# Editing a nanobody against the tail terminator

The target is the tail terminator, with this sequence: MSARHFIYGSMVEDSELLELVGELNPRIFAKKTMTSSKEIHPFIVYKLGNETLEVANEEWEASRQFFQIWVHDYHDSDTGDYETIDKVIERLRKIFYLKNSKEEGVWITNWVETSQDLNDDTLNTLFKYVRFQLIRRAQ

The starting nanobody, numbered sequentially rather than by an antibody scheme: DVQLQESGGGLVQAGGSLRLSCAASGSDFPIHKMGWWRQAPGKEREFVARIDRYDNTLLADSVKGRFTISIDSAENTLALQMNRLKPEDTAVYYCFADIDAQYWGQGTQVTVSS

Modelled complex:
């Protein structure tokens, strides 16, 4: 079972998220590999944190793992607008609202925090991040 | 590692048909979506078609009614049936798969002659 497959799948299967980040070519990346270009959609980068033991008994173990999602949107001459970023984050919070998956062994996801407004001078983007945890059956 | 292998490209006269295949291997996980993009010389890549693991399909307007996409989920094999081909369909066709990231094949050439 893979937390990465669960996280990526939950995003790429969500039609409302895809409308925001490029329905035909969704810009959702597990690492920062983007080259800059003029894009009309925000992009998403996500990363998993450490997996740690949450609970164990004689029959099974469960682990906890944080994951963080960055939502970037390029600056343009017309706006420094976080509104689109906020829409993406709002949708991500709905996607991962107490989400479970028997197939992936995920018992639940929880929102942890959402960042303040940020910018990346290297990428020339506005961004925010949202952080979740997941609890899943350890193998 | 995930590998995508396209096949079935070639030269065909206008009005003809081709069937492209894409075999996915090396994945321990179900494929969320598979599909095709194409790139004609000097142009940007263009979406052609996709299918998800629940058999929901989406086709570009330019190929709707002429192309059919299907997947054999047991073998992780994607097919694109291309009928009534036009010279404008000439391109390199790339397979993609959404698994735990997006993966791409190396492409197969389709050439439609007048």
């Amino acid at each position: 079972m893979s937390a990465r497959h669960f996280i990526y799948g939950s995003m790429v299967e969500d039609s409302e998220l895809l409308e925001l980040v490029g329905e035909l070519n969704p810009r959702i990346f597990a690492k920062k590999t983007m080259t800059s270009s003029k894009e009309i959609h925000p992009f998403i980068v996500y990363k998993l944190g450490n997996e740690t033991l949450e609970v164990a008994n004689e029959e099974w173990e469960a682990s906890r793992q944080f994951f963080q999602i960055w939502v970037h949107d390029y600056h343009d001459s017309d706006t420094g607008d976080y509104e689109t970023i906020d829409k993406v984050i709002e949708r991500l919070r709905k996607i991962f609202y107490l989400k479970n998956s028997k197939e992936e062994g995920v018992w639940i996801t929880n929102w942890v925090e959402t960042s303040q407004d940020l910018n990346d001078d290297t990428l020339n983007t506005l961004f925010k991040y949202v952080r979740f945890q997941l609890i899943r059956r350890a193998q | 590692d995930v590998q995508l292998q396209e096949s079935g490209g070639g030269l065909v006269q206008a009005g003809g048909s081709l069937r492209l295949s894409c075999a996915a291997s090396g994945s321990d996980f179900p494929i969320h979506k598979m599909g095709w993009w194409r790139q004609a010389p000097g142009k940007e890549r263009e979406f052609v078609a996709r299918i998800d693991r629940y058999d929901n399909t989406l086709l570009a307007d330019s190929v709707k009614g002429r192309f059919t996409i299907s997947i054999d989920s047991a073998e992780n094999t994607l097919a694109l049936q291309m009928n009534r081909l036009k010279p404008e369909d000439t391109a390199v066709y790339y397979c993609f798969a959404d698994i735990d990231a997006q993966y791409w094949g190396q492409g197969t050439q389709v050439t439609v002659s007048s």

All structures and outcomes here come from computer prediction, and none has been measured in an experiment.

## H32S/D100Y

In the binder's CDR1, H32 lies against target H5, G9, V12 and E13, hydrogen bonding to H5 and E13. In CDR3, D100 rests on target R4 and H5 and makes a backbone hydrogen bond to Y46.

Predicted binding is sharply reduced, so the starting design remains the baseline. The variant has no reliable placement on the target. Serine may cover too little surface, or tyrosine may be too bulky.

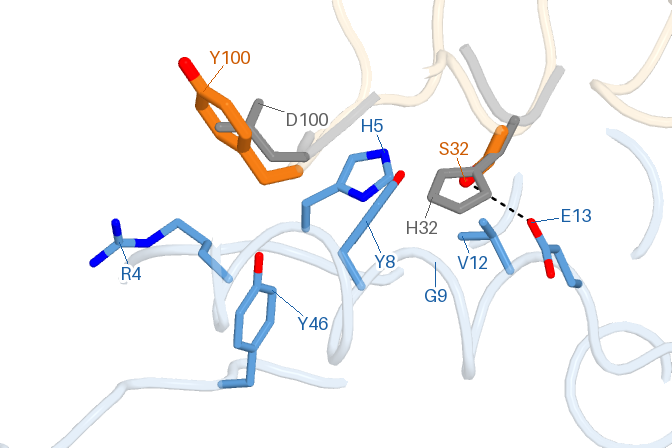
H32S/D100Y near target R4, H5, V12 and E13, with old side chains gray, new ones orange and target residues blue. Only one of the repeated predictions is pictured each time, with dashes for its possible hydrogen bonds; the text goes by what most predictions agree on, which may be fewer bonds.

## P30K/H32F

Binder P30 contacts target H5 through packing and a backbone hydrogen bond, while H32 occupies the helical surface from H5 to E13.

The modelled interface improves, and this variant becomes the baseline. K30 keeps the H5 contacts and forms a salt bridge with target E103, which binder R53 gives up. F32 loses histidine's hydrogen bonds but covers the same residues. A nonpolar ring plausibly suits the surface at G9 and V12, though either edit could supply the gain.

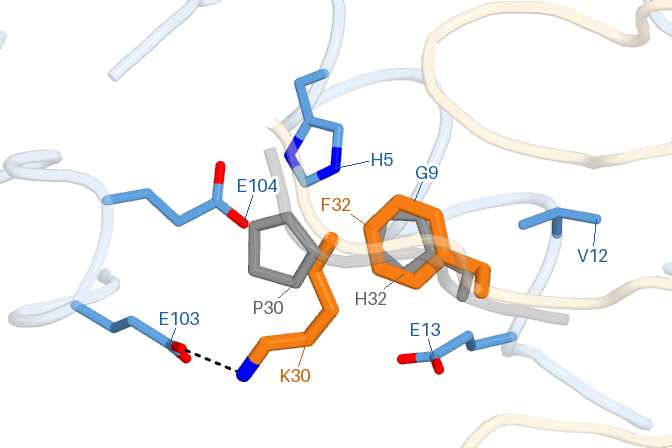
P30K/H32F beside target H5, G9, V12, E13 and E103.

## F32K/L58I

The binder's F32 covers target H5, G9, V12 and E13, and L58 in CDR2 only grazes target L24.

This pair is expected to reduce affinity greatly and is dropped. No trustworthy complex emerges. Replacing a well-packed ring with a flexible, charged chain is the likelier cause, but L58I may contribute.

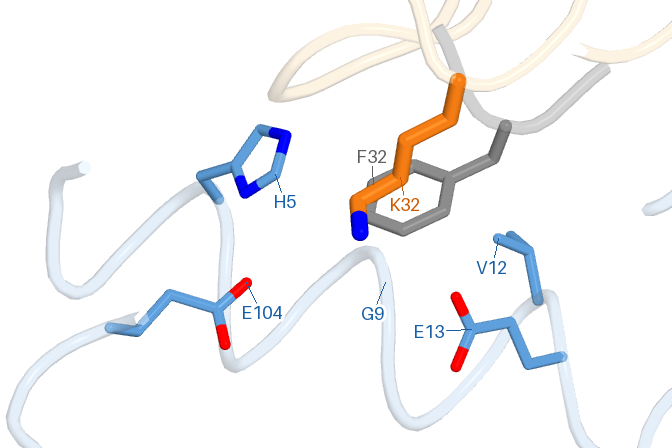
F32K beside target H5, G9, V12 and E13.

## K30A/R53G

Both original binder residues form salt bridges: K30 with target E103, and R53 in CDR2 with target E13. K30 also contacts H5.

The edits are predicted to be very harmful, and the baseline stands. The binder's position becomes uncertain, perhaps because both positive charges facing these glutamates are gone. Glycine may also loosen CDR2.

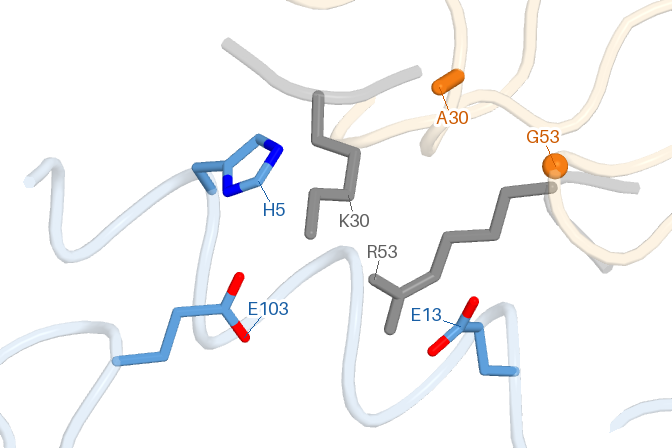
K30A/R53G laid onto the baseline's pose, with target H5, E13 and E103.

## F32E/I99H

Binder F32 sits on the target helix from H5 to E13, whereas I99 in CDR3 only brushes H5 and Y8.

The modelled interface deteriorates badly, and neither edit is kept. There is no dependable structure to inspect, but glutamate would put a negative charge near target E13 and against a partly nonpolar surface. The effect of I99H cannot be separated out.

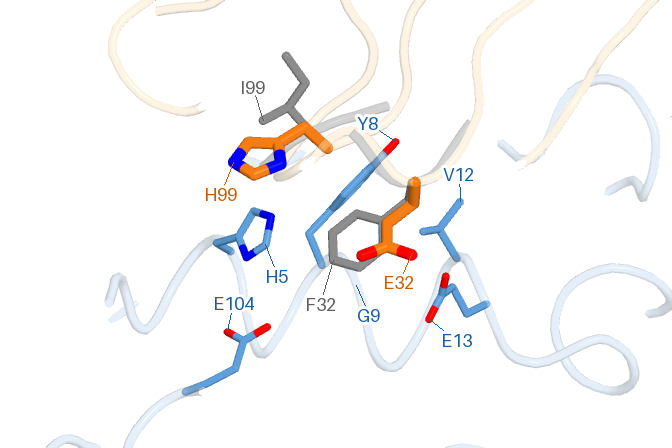
F32E/I99H laid onto the baseline's pose, with target H5, Y8, V12 and E13.

## F32Y/D100H

These edits replace the binder's ring over target G9 and V12, and its aspartate against target R4, H5 and Y46.

Predicted binding is reduced, so the baseline is retained. Y32 keeps the packing and adds hydrogen bonds to H5, and H100 preserves aspartate's contacts, but binder F29 loses target M1 and S2. A small shift in CDR1, or the loss of negative charge near R4, might outweigh the added bonds.

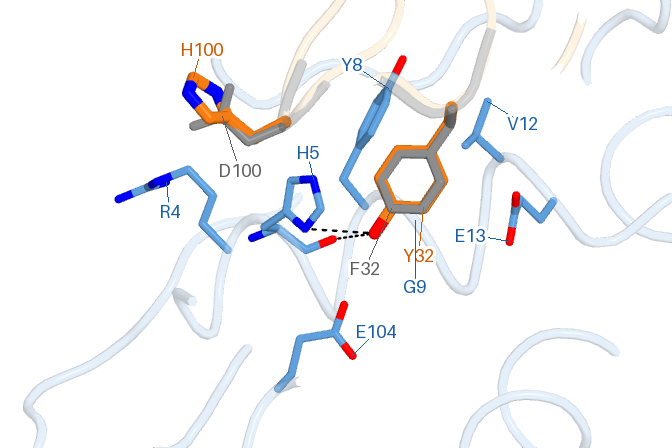
F32Y/D100H among target R4, H5, G9, V12 and E13.

## D98N

In the binder's CDR3, D98 hydrogen bonds to target Y8 and lies against Y8 and V12.

The edit is expected to enhance affinity and joins the baseline. N98 makes the same contacts, and binder Q102 gains a hydrogen bond to target N25. Since asparagine is about the size of aspartate, the benefit probably comes from removing a charge beside nonpolar groups, perhaps helped by the new bond.

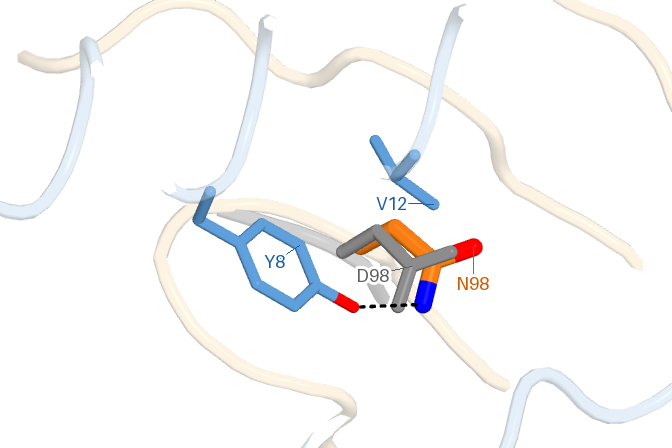
D98N beside target Y8 and V12.

## F29S

Binder F29, in CDR1, rests on M1, S2 and H5 at the target's N-terminus.

Predicted binding is essentially unchanged, and the baseline keeps F29. Serine touches only H5, which suggests that packing against the very start of the chain adds little. That also makes the loss of these contacts a weak explanation for the F32Y/D100H result.

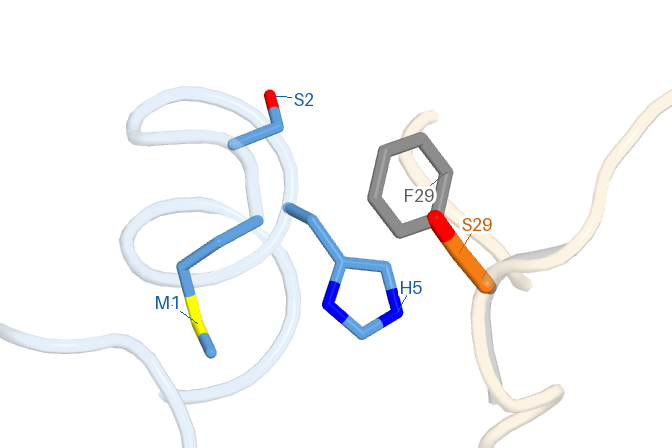
F29S with target M1, S2 and H5.

## Q102V

The amide side chain of binder Q102, in CDR3, hydrogen bonds to N25 in a target loop.

Valine here is predicted to be strongly harmful and is not adopted. It loses the bond and makes only glancing contact with target Y8. Binder K33 gains packing on target V12, which evidently does not compensate. The position seems to need glutamine's reach and polarity.

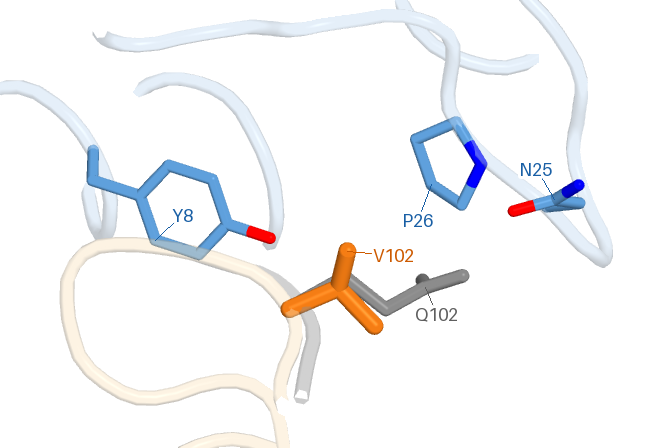
Q102V near target Y8, N25 and P26.

## K30P/N98L

Binder K30 contacts target H5 and pairs with E103. N98 lies against target Y8 and V12, hydrogen bonding to Y8.

Predicted binding is improved, making this the new baseline. The restored P30 keeps the H5 contacts without the salt bridge. L98 gives up the hydrogen bond but extends its packing to target P26. Leucine plausibly suits this hydrophobic patch, continuing the trend from charged to neutral, although proline may also help by stiffening CDR1.

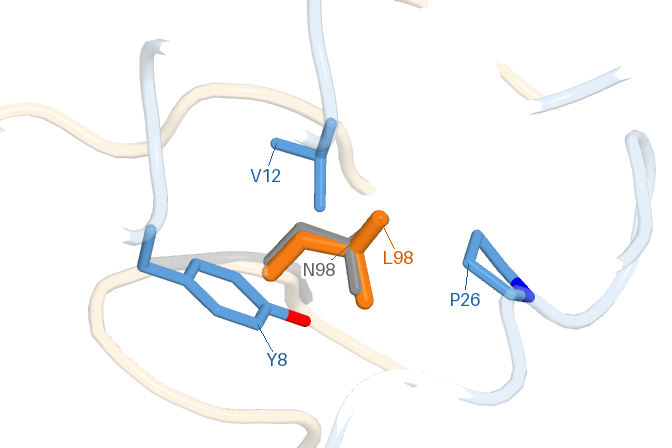
N98L against target Y8, V12 and P26.

## Q102A

Binder Q102 still supplies its hydrogen bond to target N25, which is now tested with alanine.

The modelled interface deteriorates, and glutamine stays. A102 loses the bond and scarcely reaches target Y8. Both alanine and valine thus point to the value of the N25 contact. Valine's larger penalty could reflect its branching, though the baselines differ.

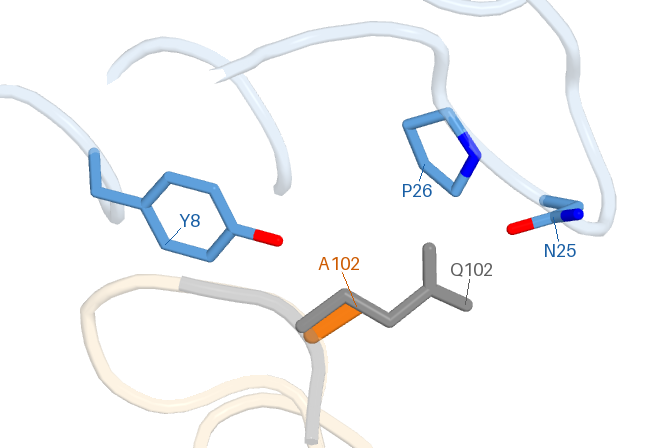
Q102A near target Y8, N25 and P26.

## L98I/A101Y

Binder L98 nestles against target Y8, V12 and P26, while A101, also in CDR3, has only marginal contact with Y8.

A large loss of affinity is expected, and both edits are discarded. The variant cannot be placed with confidence. Isoleucine branches closer to the backbone and may fit poorly, or tyrosine may crowd the loop.

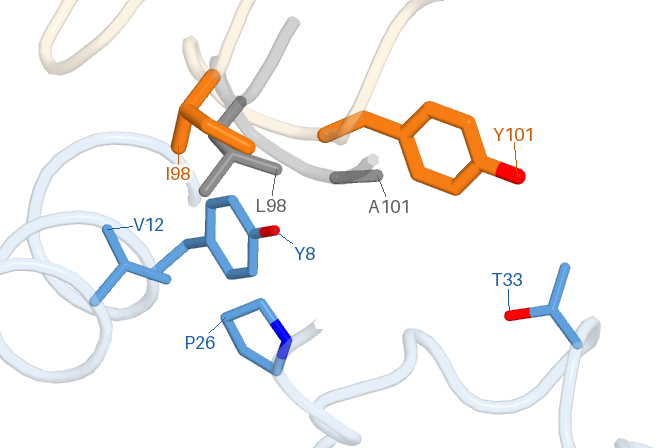
L98I/A101Y with target Y8, V12, P26 and T33.

## F32V

This edit alters only binder F32, whose ring spans target H5, G9, V12 and E13.

Predicted binding falls steeply, so F32 is retained. Valine still touches H5, V12 and E13 but no longer reaches G9. Glycine has no side chain and leaves a hollow on a helix, which a large ring can probably fill. Hydrophobicity alone appears insufficient.

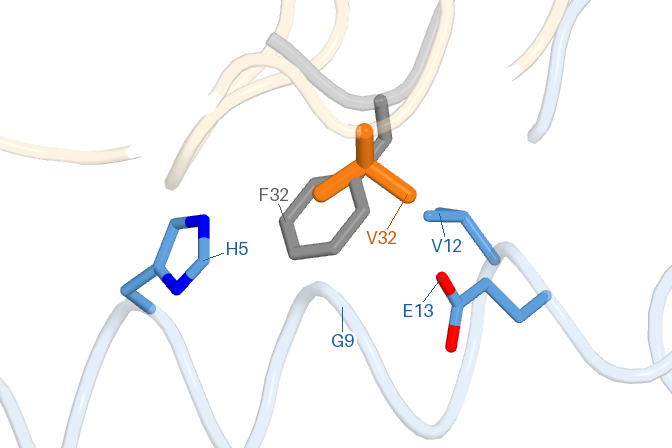
F32V facing target H5, G9, V12 and E13.

## F32E/R50D

Binder F32 covers the surface around target G9. R50, in CDR2, forms a salt bridge with target E23 and hydrogen bonds to its backbone.

The combination is predicted to be severely harmful and is set aside. No credible binding arrangement is found. Each edit would bring an acid near a target glutamate, E13 or E23, so repulsion may add to the lost contacts.

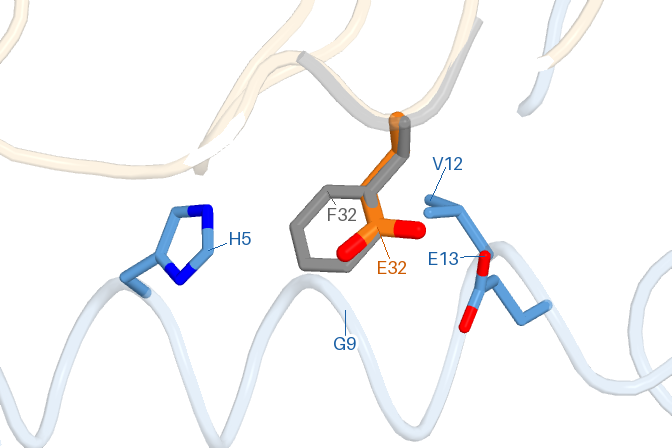
F32E laid onto the baseline's pose, with target H5, G9, V12 and E13.

## I99P

Binder I99 makes only light contact with target H5 and Y8, but lies between the interface residues L98 and D100.

Predicted binding is greatly reduced, leaving the baseline as it is. The complex no longer has a well-defined geometry, which such slight contacts do not explain. Proline restricts the backbone and removes its amide hydrogen, so it may distort CDR3.

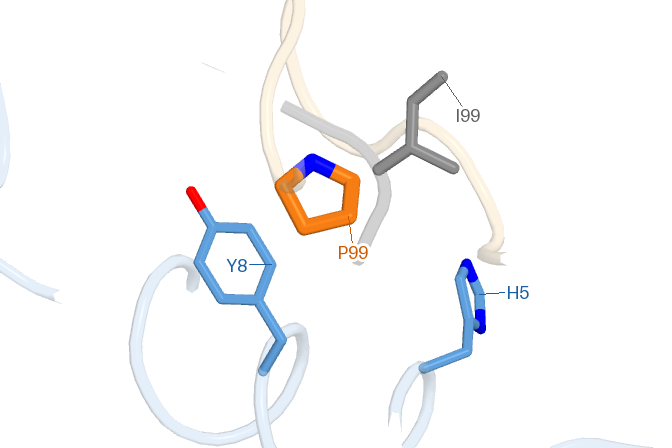
I99P laid onto the baseline's pose, with target H5 and Y8.

## The final design

The best design is the K30P/N98L variant: DVQLQESGGGLVQAGGSLRLSCAASGSDFPIFKMGWWRQAPGKEREFVARIDRYDNTLLADSVKGRFTISIDSAENTLALQMNRLKPEDTAVYYCFALIDAQYWGQGTQVTVSS

Its net edits from the start are H32F/D98L. The interface is modelled with confidence, and predicted binding is far better than that of the starting nanobody.

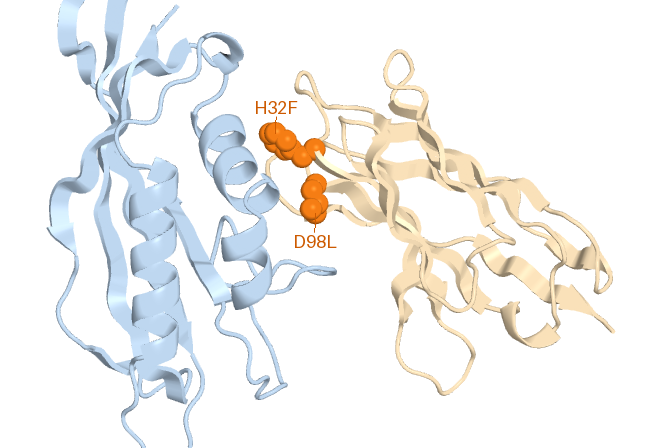
The final complex, with the target pale blue, the binder pale orange and the changed side chains as orange spheres.

## What this target wants

The predictions favor nonpolar packing against the target's N-terminal helix: phenylalanine at binder position 32, over G9 and V12, and leucine at 98, against Y8, V12 and P26. They also favor glutamine at 102, reaching target N25.

The best model retains binder R50 and R53 opposite target E23 and E13, and D100 beside R4, although these were only edited in pairs. Binder P30 and K33 hydrogen bond to the helix, and the untested framework residues W37 and F47 cover target L24. Binder position 29 tolerates serine, and the salt bridge to target E103 appears dispensable.

The predictions argue against small or charged residues at binder position 32, aspartate at 98, short nonpolar side chains at 102, proline at 99, and removing the positive charges that face target E13 and E23.